# Mutating a nanobody against a bacterial peptidyl-prolyl cis-trans isomerase

The target is a bacterial peptidyl-prolyl cis-trans isomerase: MKKHIFLTALFALIFSLFSHATNVILHTNQGDIVIELDEKNAPISSQNFLQYSQSGFYNGTIFHRVIDGFMIQGGGFSSGMQKKTTHDPIKNEANNGLKNIAGSVAMARTADPHSATSQFFINLVDNTFLNHTAETEQGWGYAVFGKVVEGMDIVNKIAKVQTGRQGFHRDVPK

The starting nanobody, numbered sequentially along its chain, is: QVQLVESGGGLVQAEGSLRLSCLVSGDVSLVDFMGWYRQAPGKQREFVARINSDGSTLYADSVRGRFTISKDNSKKTLYLQMGSLQPEDTAVYYCRLVSQTDYWGQGTQVTVSS

Predicted structure:
């Protein structure tokens, strides 16, 4: 039974000497995805993402959670589904006015609103129910910190590559 | 221990209707959405419809206008009302609850005869 489609993301940083925005390139086995960070409206999340990128933390990680019609999520697991050790969590910036629309990039977290570390997701559709509405457990939402500016076709391709599975959403081994 | 149990599948003639139900047992915090997926013979499982935590809905293009998703929180039940059914809608239909942990039901067969 074949079927373990794991997508490896590699980061290369592109610095612009005169730009207001930092771009990060995810080099995946399906192609390149370019993410523009919103450092003005999401400074904590953007800097956190950049620090993990610059340290090489995301090299060899996969999009381990892919949900058709919703989002793709990565940045926490290597290709063997090994969870990587992270730094302390960061404050949730979802009250920054940025919205979870198609192509936006947001921090993943646990049920604790202030628990995000390295994991992020890319919205495949407008997911406005994820937006900040109140400083409550149910209303905090998910902090957008960037957007895909190039390679959304690659994102959509990743979203359709089902692995069921890869060792985690279904019974694999294999 | 969260479990999802589908019911309401069966054999129906083209242009007919069916209503699927999915009973949720157990409690889940921070549900992102509940939805329906389907898998036809020889095809990959595909998204059908979802209802988000704020009550908004999303439908696959192939079913928009024919299917209606709803939920009854007091009964802990998700519904899929399927109308104008066609042979192409024949599949195993799966209930899904997406939260921190993703849950699937075991599926219910819908067969639409011509």
């Amino acid at each position: 039974m074949k079927k373990h489609i794991f997508l490896t993301a590699l980061f290369a940083l592109i610095f612009s000497l005169f730009s207001h925005a930092t771009n990060v390139i995810l080099h995946t086995n399906q192609g390149d995805i370019v993410i523009e960070l919103d450092e003005k409206n999401a400074p904590i999340s953007s800097q956190n993402f950049l620090q993990y990128s610059q340290s090489g933390f995301y090299n060899g990680t996969i999009f381990h959670r892919v949900i058709d019609g919703f989002m793709i999520q990565g940045g926490g697991f290597s290709s063997g589904m090994q969870k990587k050790t992270t730094h302390d969590p960061i404050k949730n910036e979802a009250n920054n006015g940025l919205k979870n629309i198609a192509g936006s990039v947001a921090m993943a977290r646990t049920a604790d609103p202030h628990s995000a570390t390295s994991q992020f997701f890319i919205n495949l559709v407008d997911n406005t129910f994820l937006n900040h509405t109140a400083e409550t457990e149910q209303g905090w939402g998910y902090a957008v910190f960037g957007k895909v500016v190039e390679g959304m076709d690659i994102v959509n391709k990743i979203a359709k590559v089902q692995t069921g599975r890869q060792g985690f959403h279904r019974d694999v081994p294999k | 221990q969260v479990q999802l149990v589908e019911s309401g599948g069966g054999l129906v003639q083209a242009e007919g209707s069916l209503r699927l139900s999915c009973l949720v047992s157990g409690d889940v915090s921070l549900v992102d959405f509940m939805g329906w997926y389907r898998q036809a013979p020889g095809k990959q499982r595909e998204f059908v419809a979802r209802i988000n935590s704020d009550g908004s809905t999303l439908y696959a293009d192939s079913v928009r206008g024919r299917f209606t998703i709803s939920k009854d929180n007091s009964k802990k039940t998700l519904y899929l009302q399927m109308g104008s059914l066609q042979p192409e809608d024949t599949a195993v239909y799966y209930c899904r609850l997406v939260s921190q942990t993703d849950y699937w039901g075991q599926g219910t067969q819908v067969t639409v005869s011509s």

Every structure and effect described here is a computed prediction, and none comes from measurement.

## D32E

How would you characterise the impact of D32E, in the binder's CDR1, on the bound state?

The bound state is predicted to be destabilised relative to the starting design. Asp32 only grazes the target's Phe70, Phe129, Leu130 and Tyr142. The longer Glu32 rests against Phe70 and forms a salt bridge with target Arg65, while binder Leu30 loses contact with target Glu137. The salt bridge may not repay the cost of placing a charge among these largely nonpolar side chains. The starting design remains the current lead.

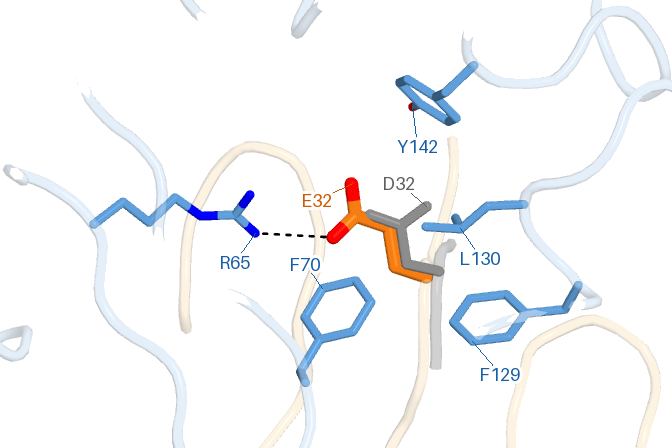
D32E, with the old side chain in gray, the new one in orange, and target Arg65, Phe70, Phe129, Leu130 and Tyr142 in blue. Dashes in these pictures mark polar contacts in a single prediction; only those that persist from model to model count as bonds in the text.

## D32L

What is D32L likely to do to binding?

It is predicted to enhance it. Where aspartate makes only glancing contact, Leu32 settles against the target's Phe70 and Tyr142. Binder Leu30 loses target Glu137 here too, so that loss does not distinguish this step from D32E. The likely explanation is that an aromatic patch prefers a hydrocarbon neighbour to a carboxylate. D32L is carried forward into the current lead.

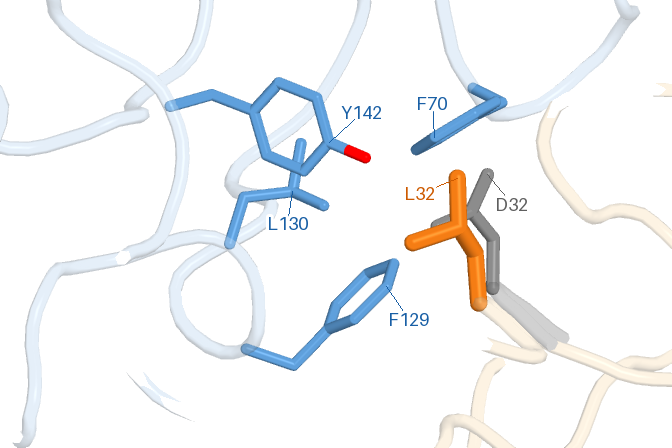
D32L beside target Phe70, Phe129, Leu130 and Tyr142.

## N52S/S53F

Is it true that the CDR2 variant N52S/S53F binds more poorly than the current lead?

No, it is predicted to bind more strongly. Ser52 keeps the contact Asn52 has with target Phe129. Ser53 hardly reaches that ring, whereas Phe53 lies against both it and target Gln138.

Elsewhere, binder Leu30 regains target Glu137, binder Phe33 meets target Phe129, and binder Leu58 meets target Val125, although binder Leu32 leaves target Tyr142. Fuller burial of Phe129 plausibly helps, but this step cannot separate the two mutations. Both join the current lead.

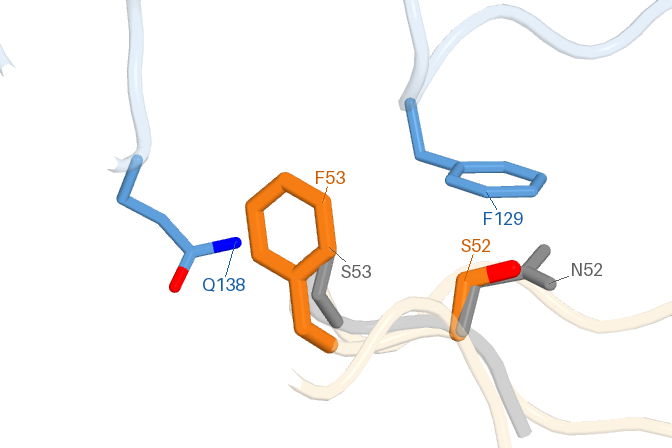
N52S/S53F beside target Phe129 and Gln138.

## R50Q

If you introduce R50Q in CDR2, does binding go down?

Yes, predicted binding drops sharply. Binder Arg50 hydrogen-bonds to the target's Asn127 and to the backbone of Gly69 and Asp126, while leaning on Phe129. With Gln50, the complex cannot be modelled reliably, so there are no new contacts to interpret. Glutamine can donate hydrogen bonds, but probably lacks the reach and the spread of donors that arginine offers. Arg50 stays.

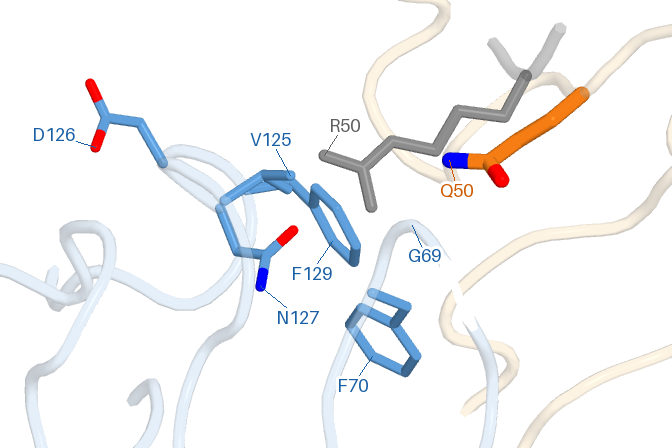
R50Q with target Gly69, Phe70, Val125, Asp126, Asn127 and Phe129.

## D54R/D102L

How does D54R/D102L, spanning CDR2 and CDR3, affect the bound state?

The modelled bound state is destabilised. Like Asp54, Arg54 touches target Phe129, and it adds hydrogen bonds to that residue's backbone and to target Thr133. Leu102 trades the salt bridge between Asp102 and target Arg65 for nonpolar contact with target Ile67.

Binder Gln100 gains a backbone hydrogen bond to target Arg65 but loses its bond to target Tyr142, and binder Leu30 and Phe53 both leave target Gln138. These losses may outweigh the gains, though neither mutation can be blamed alone. Neither is kept.

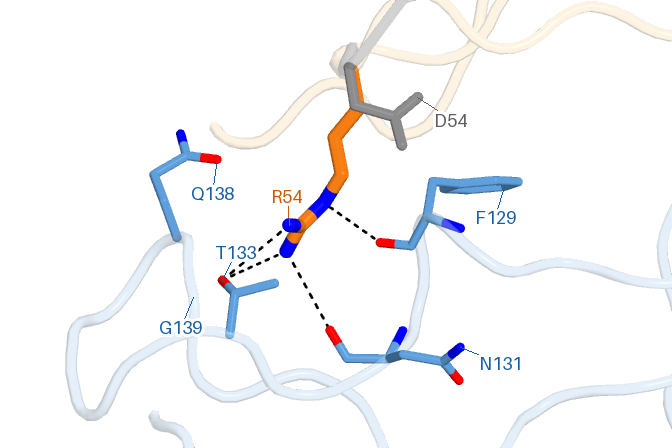
D54R near target Phe129, Asn131, Thr133, Gln138 and Gly139.

## R96W

What would you expect R96W, in CDR3, to do to binding?

It is predicted to diminish it greatly. Binder Arg96 touches target Ile67 and forms a salt bridge with target Asp171, and Trp96 keeps only the Ile67 contact. Binder Val31 and Leu32 pick up target Gln138 and Tyr142, respectively. However, binder Leu30 loses target Glu137, and framework Phe47 loses both its packing and its backbone hydrogen bond with target Asp68. The bulky, rigid indole may push the surrounding interface out of register. The current lead is unchanged.

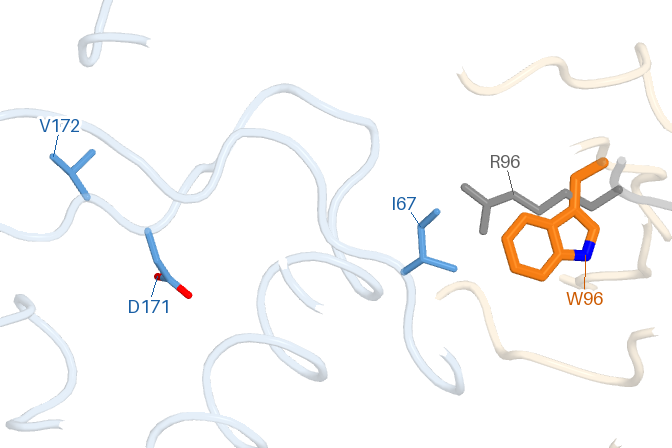
R96W near target Ile67, Asp171 and Val172.

## L32M

A colleague thinks the L32M variant binds more poorly than the current lead. Do you agree?

No, predicted binding is comparable. In the current lead, Leu32 only brushes the target's aromatic patch, whereas the flexible Met32 nestles against Phe70, Phe129 and Tyr142. The closer fit brings no clear gain, which suggests that nonpolar character matters more here than exact shape. Leu32 is retained.

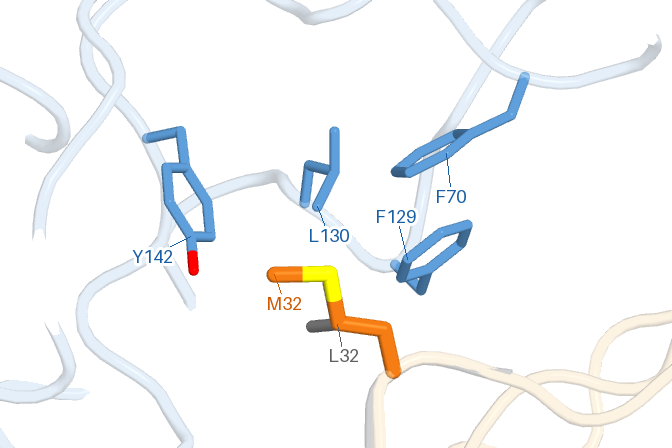
L32M beside target Phe70, Phe129, Leu130 and Tyr142.

## R50A

Does binding fall if you introduce R50A?

Yes, it falls steeply in the prediction. Ala50 makes no lasting contact with the target, so arginine's hydrogen bonds and its contact with Phe129 disappear. Binder Phe47 loses its backbone bond to target Asp68, and binder Leu30 loses target Glu137. New contacts from binder Phe33 to target Ile67 and binder Val98 to target Phe70 apparently cannot replace the polar anchor. The mutation is dropped.

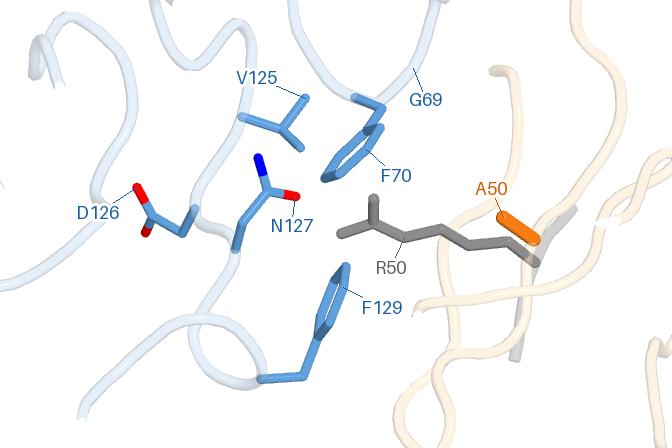
R50A with target Gly69, Phe70, Val125, Asp126, Asn127 and Phe129.

## R50M

How would you describe the effect of R50M on the bound state?

The computed bound state is strongly destabilised. Met50 preserves the contact with target Phe129 but makes none of arginine's hydrogen bonds. Binder Leu58 gains target Gly69, while binder Phe47 loses its bond to target Asp68 and binder Asp54 leaves target Phe129. Methionine mimics arginine's long stalk without its charged tip, so the tip is probably what matters. The current lead keeps Arg50.

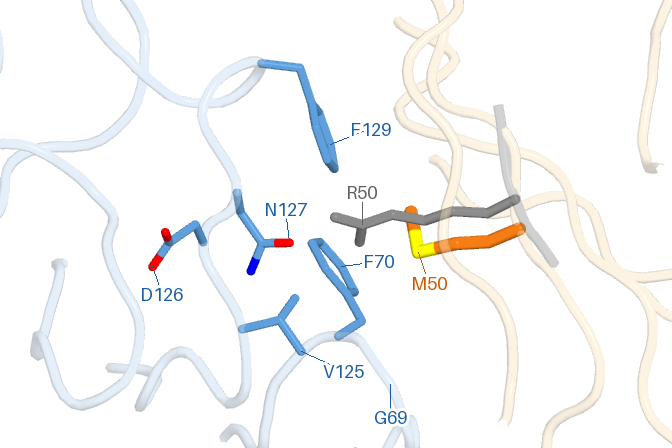
R50M with target Gly69, Phe70, Val125, Asp126, Asn127 and Phe129.

## F33M/S99L

What is F33M/S99L, in CDR1 and CDR3, likely to do to binding?

It is predicted to weaken it greatly. Binder Phe33 contacts both Phe70 and Phe129 of the target, while Met33 reaches only Phe70. Leu99 keeps the hydrogen bond that Ser99 makes to target Arg65 through its own backbone.

The binder's Leu30, Phe47 and Arg50 also lose, respectively, contact with target Ala111, a bond to target Asp68 and contact with target Phe129. Removing the aromatic ring may loosen the interface, but the larger residue at 99 could contribute as well. Both mutations are discarded.

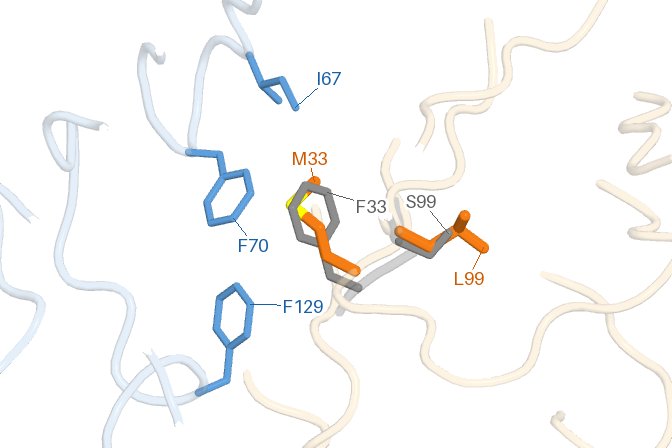
F33M/S99L with target Ile67, Phe70 and Phe129.

## R50I

Would your colleague be right that the R50I variant binds more poorly than the current lead?

Yes, it is predicted to bind far more poorly. In place of arginine's hydrogen-bond network, Ile50 merely skims target Gly69. The binder's Leu30 and Asp54 part from target Glu137 and Phe129, respectively, and its Phe47 no longer bonds to target Asp68. A branched hydrocarbon has no donors to offer, which probably leaves the target's polar groups unsatisfied. Arg50 remains.

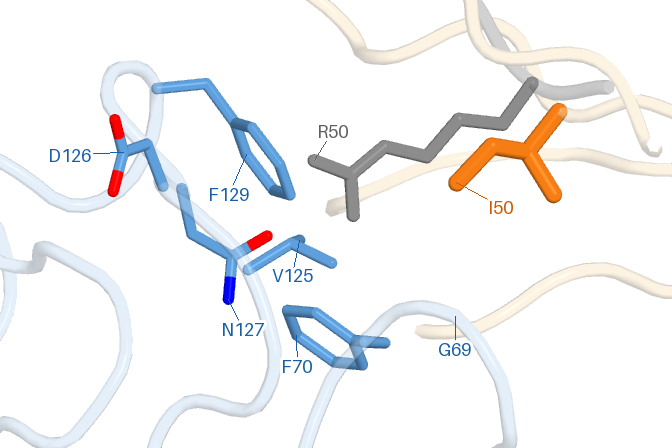
R50I with target Gly69, Phe70, Val125, Asp126, Asn127 and Phe129.

## L30D

If you introduce L30D in CDR1, does binding go down?

No, predicted binding holds about steady. Binder Leu30 lies against the target's Ala111, Glu137 and Gln138. Asp30 keeps only Ala111 and brings its negative charge close to Glu137, while binder Gln100 loses its hydrogen bond to target Tyr142. These changes look unfavourable, so the contacts do not explain the tolerance. With no clear gain, Leu30 stays.

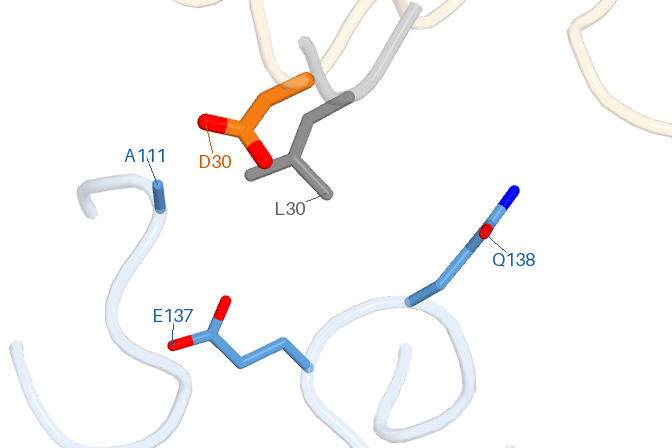
L30D beside target Ala111, Glu137 and Gln138.

## F53W

What impact does F53W have on the bound state?

The modelled bound state is essentially unaltered. Trp53 covers target Phe129 and Gln138 as Phe53 does, and adds a hydrogen bond to the Phe129 backbone. Binder Leu32 also regains target Tyr142. Either ring seems sufficient, perhaps because the extra hydrogen bond only replaces one made to water. The current lead keeps Phe53.

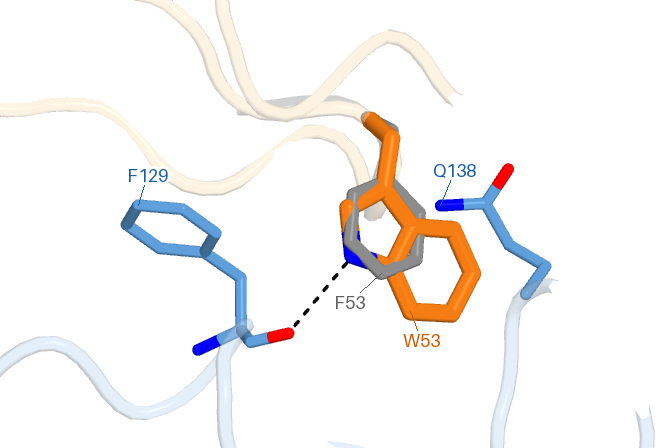
F53W beside target Phe129 and Gln138.

## F53S

What is F53S likely to do to binding?

It is predicted to diminish it. Ser53 loses target Gln138 and scarcely touches target Phe129. Binder Leu32 moves against that ring and binder Asp54 hydrogen-bonds to target Thr128, without making up the difference. Because Ser52 is still present, this reversion isolates position 53 and supports the idea that a large aromatic side chain helps by covering the target's surface. Phe53 is retained.

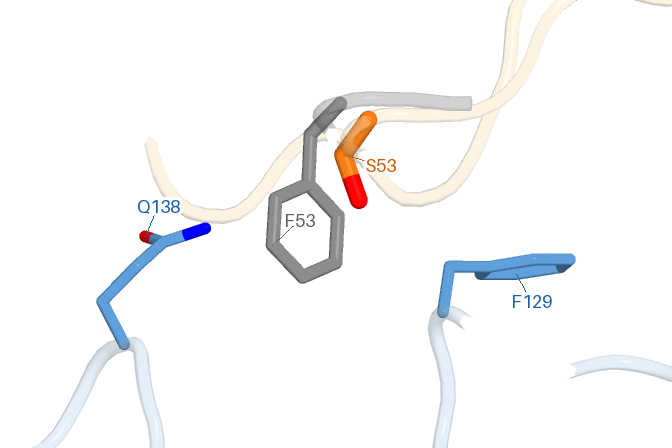
F53S beside target Phe129 and Gln138.

## R50S

Is it true that the R50S variant binds more poorly than the current lead?

Yes, predicted binding is much poorer, and no dependable bound arrangement emerges. Serine is polar, but presumably far too short to link the target's Gly69, Asp126 and Asn127 as arginine does. Taken with glutamine, alanine, methionine and isoleucine, this suggests that the site needs both length and hydrogen-bond donors. The current lead stands.

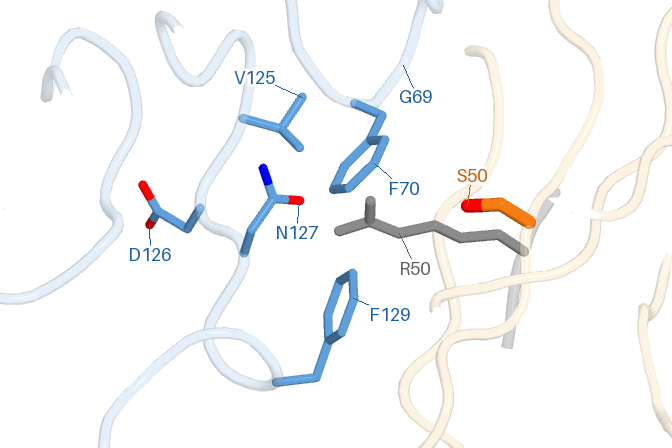
R50S with target Gly69, Phe70, Val125, Asp126, Asn127 and Phe129.

## R96A

Does binding go down if you introduce R96A?

No, predicted binding goes up. Ala96 gives up arginine's contact with target Ile67 and its salt bridge with target Asp171, and has no persistent partner of its own. Binder Leu32 now meets target Phe129 and binder Val98 meets target Phe70, although binder Asp54 leaves Phe129.

Both alanine and tryptophan remove the salt bridge, so its loss alone cannot explain their opposite outcomes. Size is a better fit: a small residue may let neighbouring side chains settle onto the target. R96A joins the current lead.

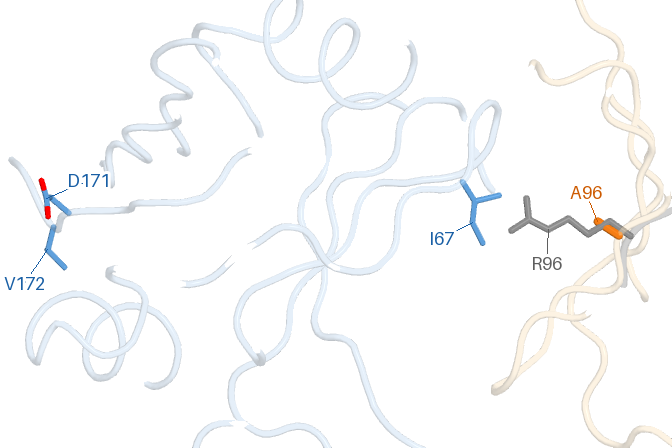
R96A near target Ile67, Asp171 and Val172.

## What the target wants from a binder

The best design overall carries D32L/N52S/S53F/R96A. It is predicted to bind far better than the starting nanobody, with a confidently modelled interface.

Its sequence is: QVQLVESGGGLVQAEGSLRLSCLVSGDVSLVLFMGWYRQAPGKQREFVARISFDGSTLYADSVRGRFTISKDNSKKTLYLQMGSLQPEDTAVYYCALVSQTDYWGQGTQVTVSS

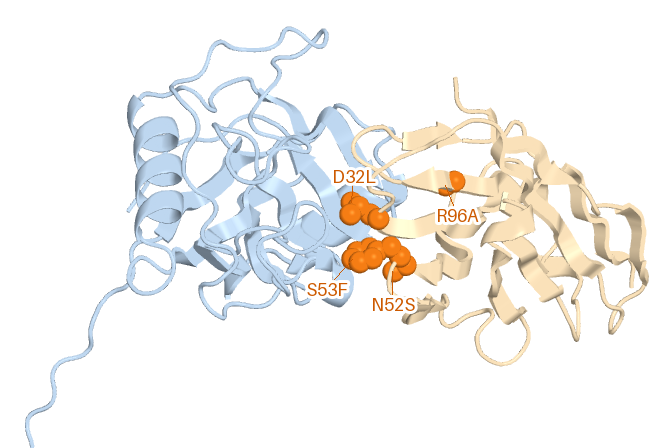
The final complex, with the target in pale blue, the binder in pale orange and the side chains that differ from the start as orange spheres.

The predictions favour arginine at binder position 50, anchored to the target's Gly69, Asp126 and Asn127. They also favour nonpolar cover around target Phe70 and Phe129: leucine or methionine at binder position 32, and phenylalanine or tryptophan at 53. At 96, they prefer a small alanine even to a salt-bridging arginine.

In the final model, framework Tyr37 and Phe47 hold target Asp68, binder Val98 rests on target Ile67 and Phe70, and binder Gln100 bonds to target Tyr142, though none of these is mutated. Binder Phe33 spans the target's Phe70 and Phe129, while binder Ser99 and Asp102 engage target Arg65. These three seem worth keeping, but are tested only in paired mutations. Position 30 accepts leucine or aspartate.

The predictions argue against replacing Arg50, placing an acid at 32, shrinking 53 to serine or crowding 96 with tryptophan. An added salt bridge or hydrogen bond does not by itself improve predicted binding to this target.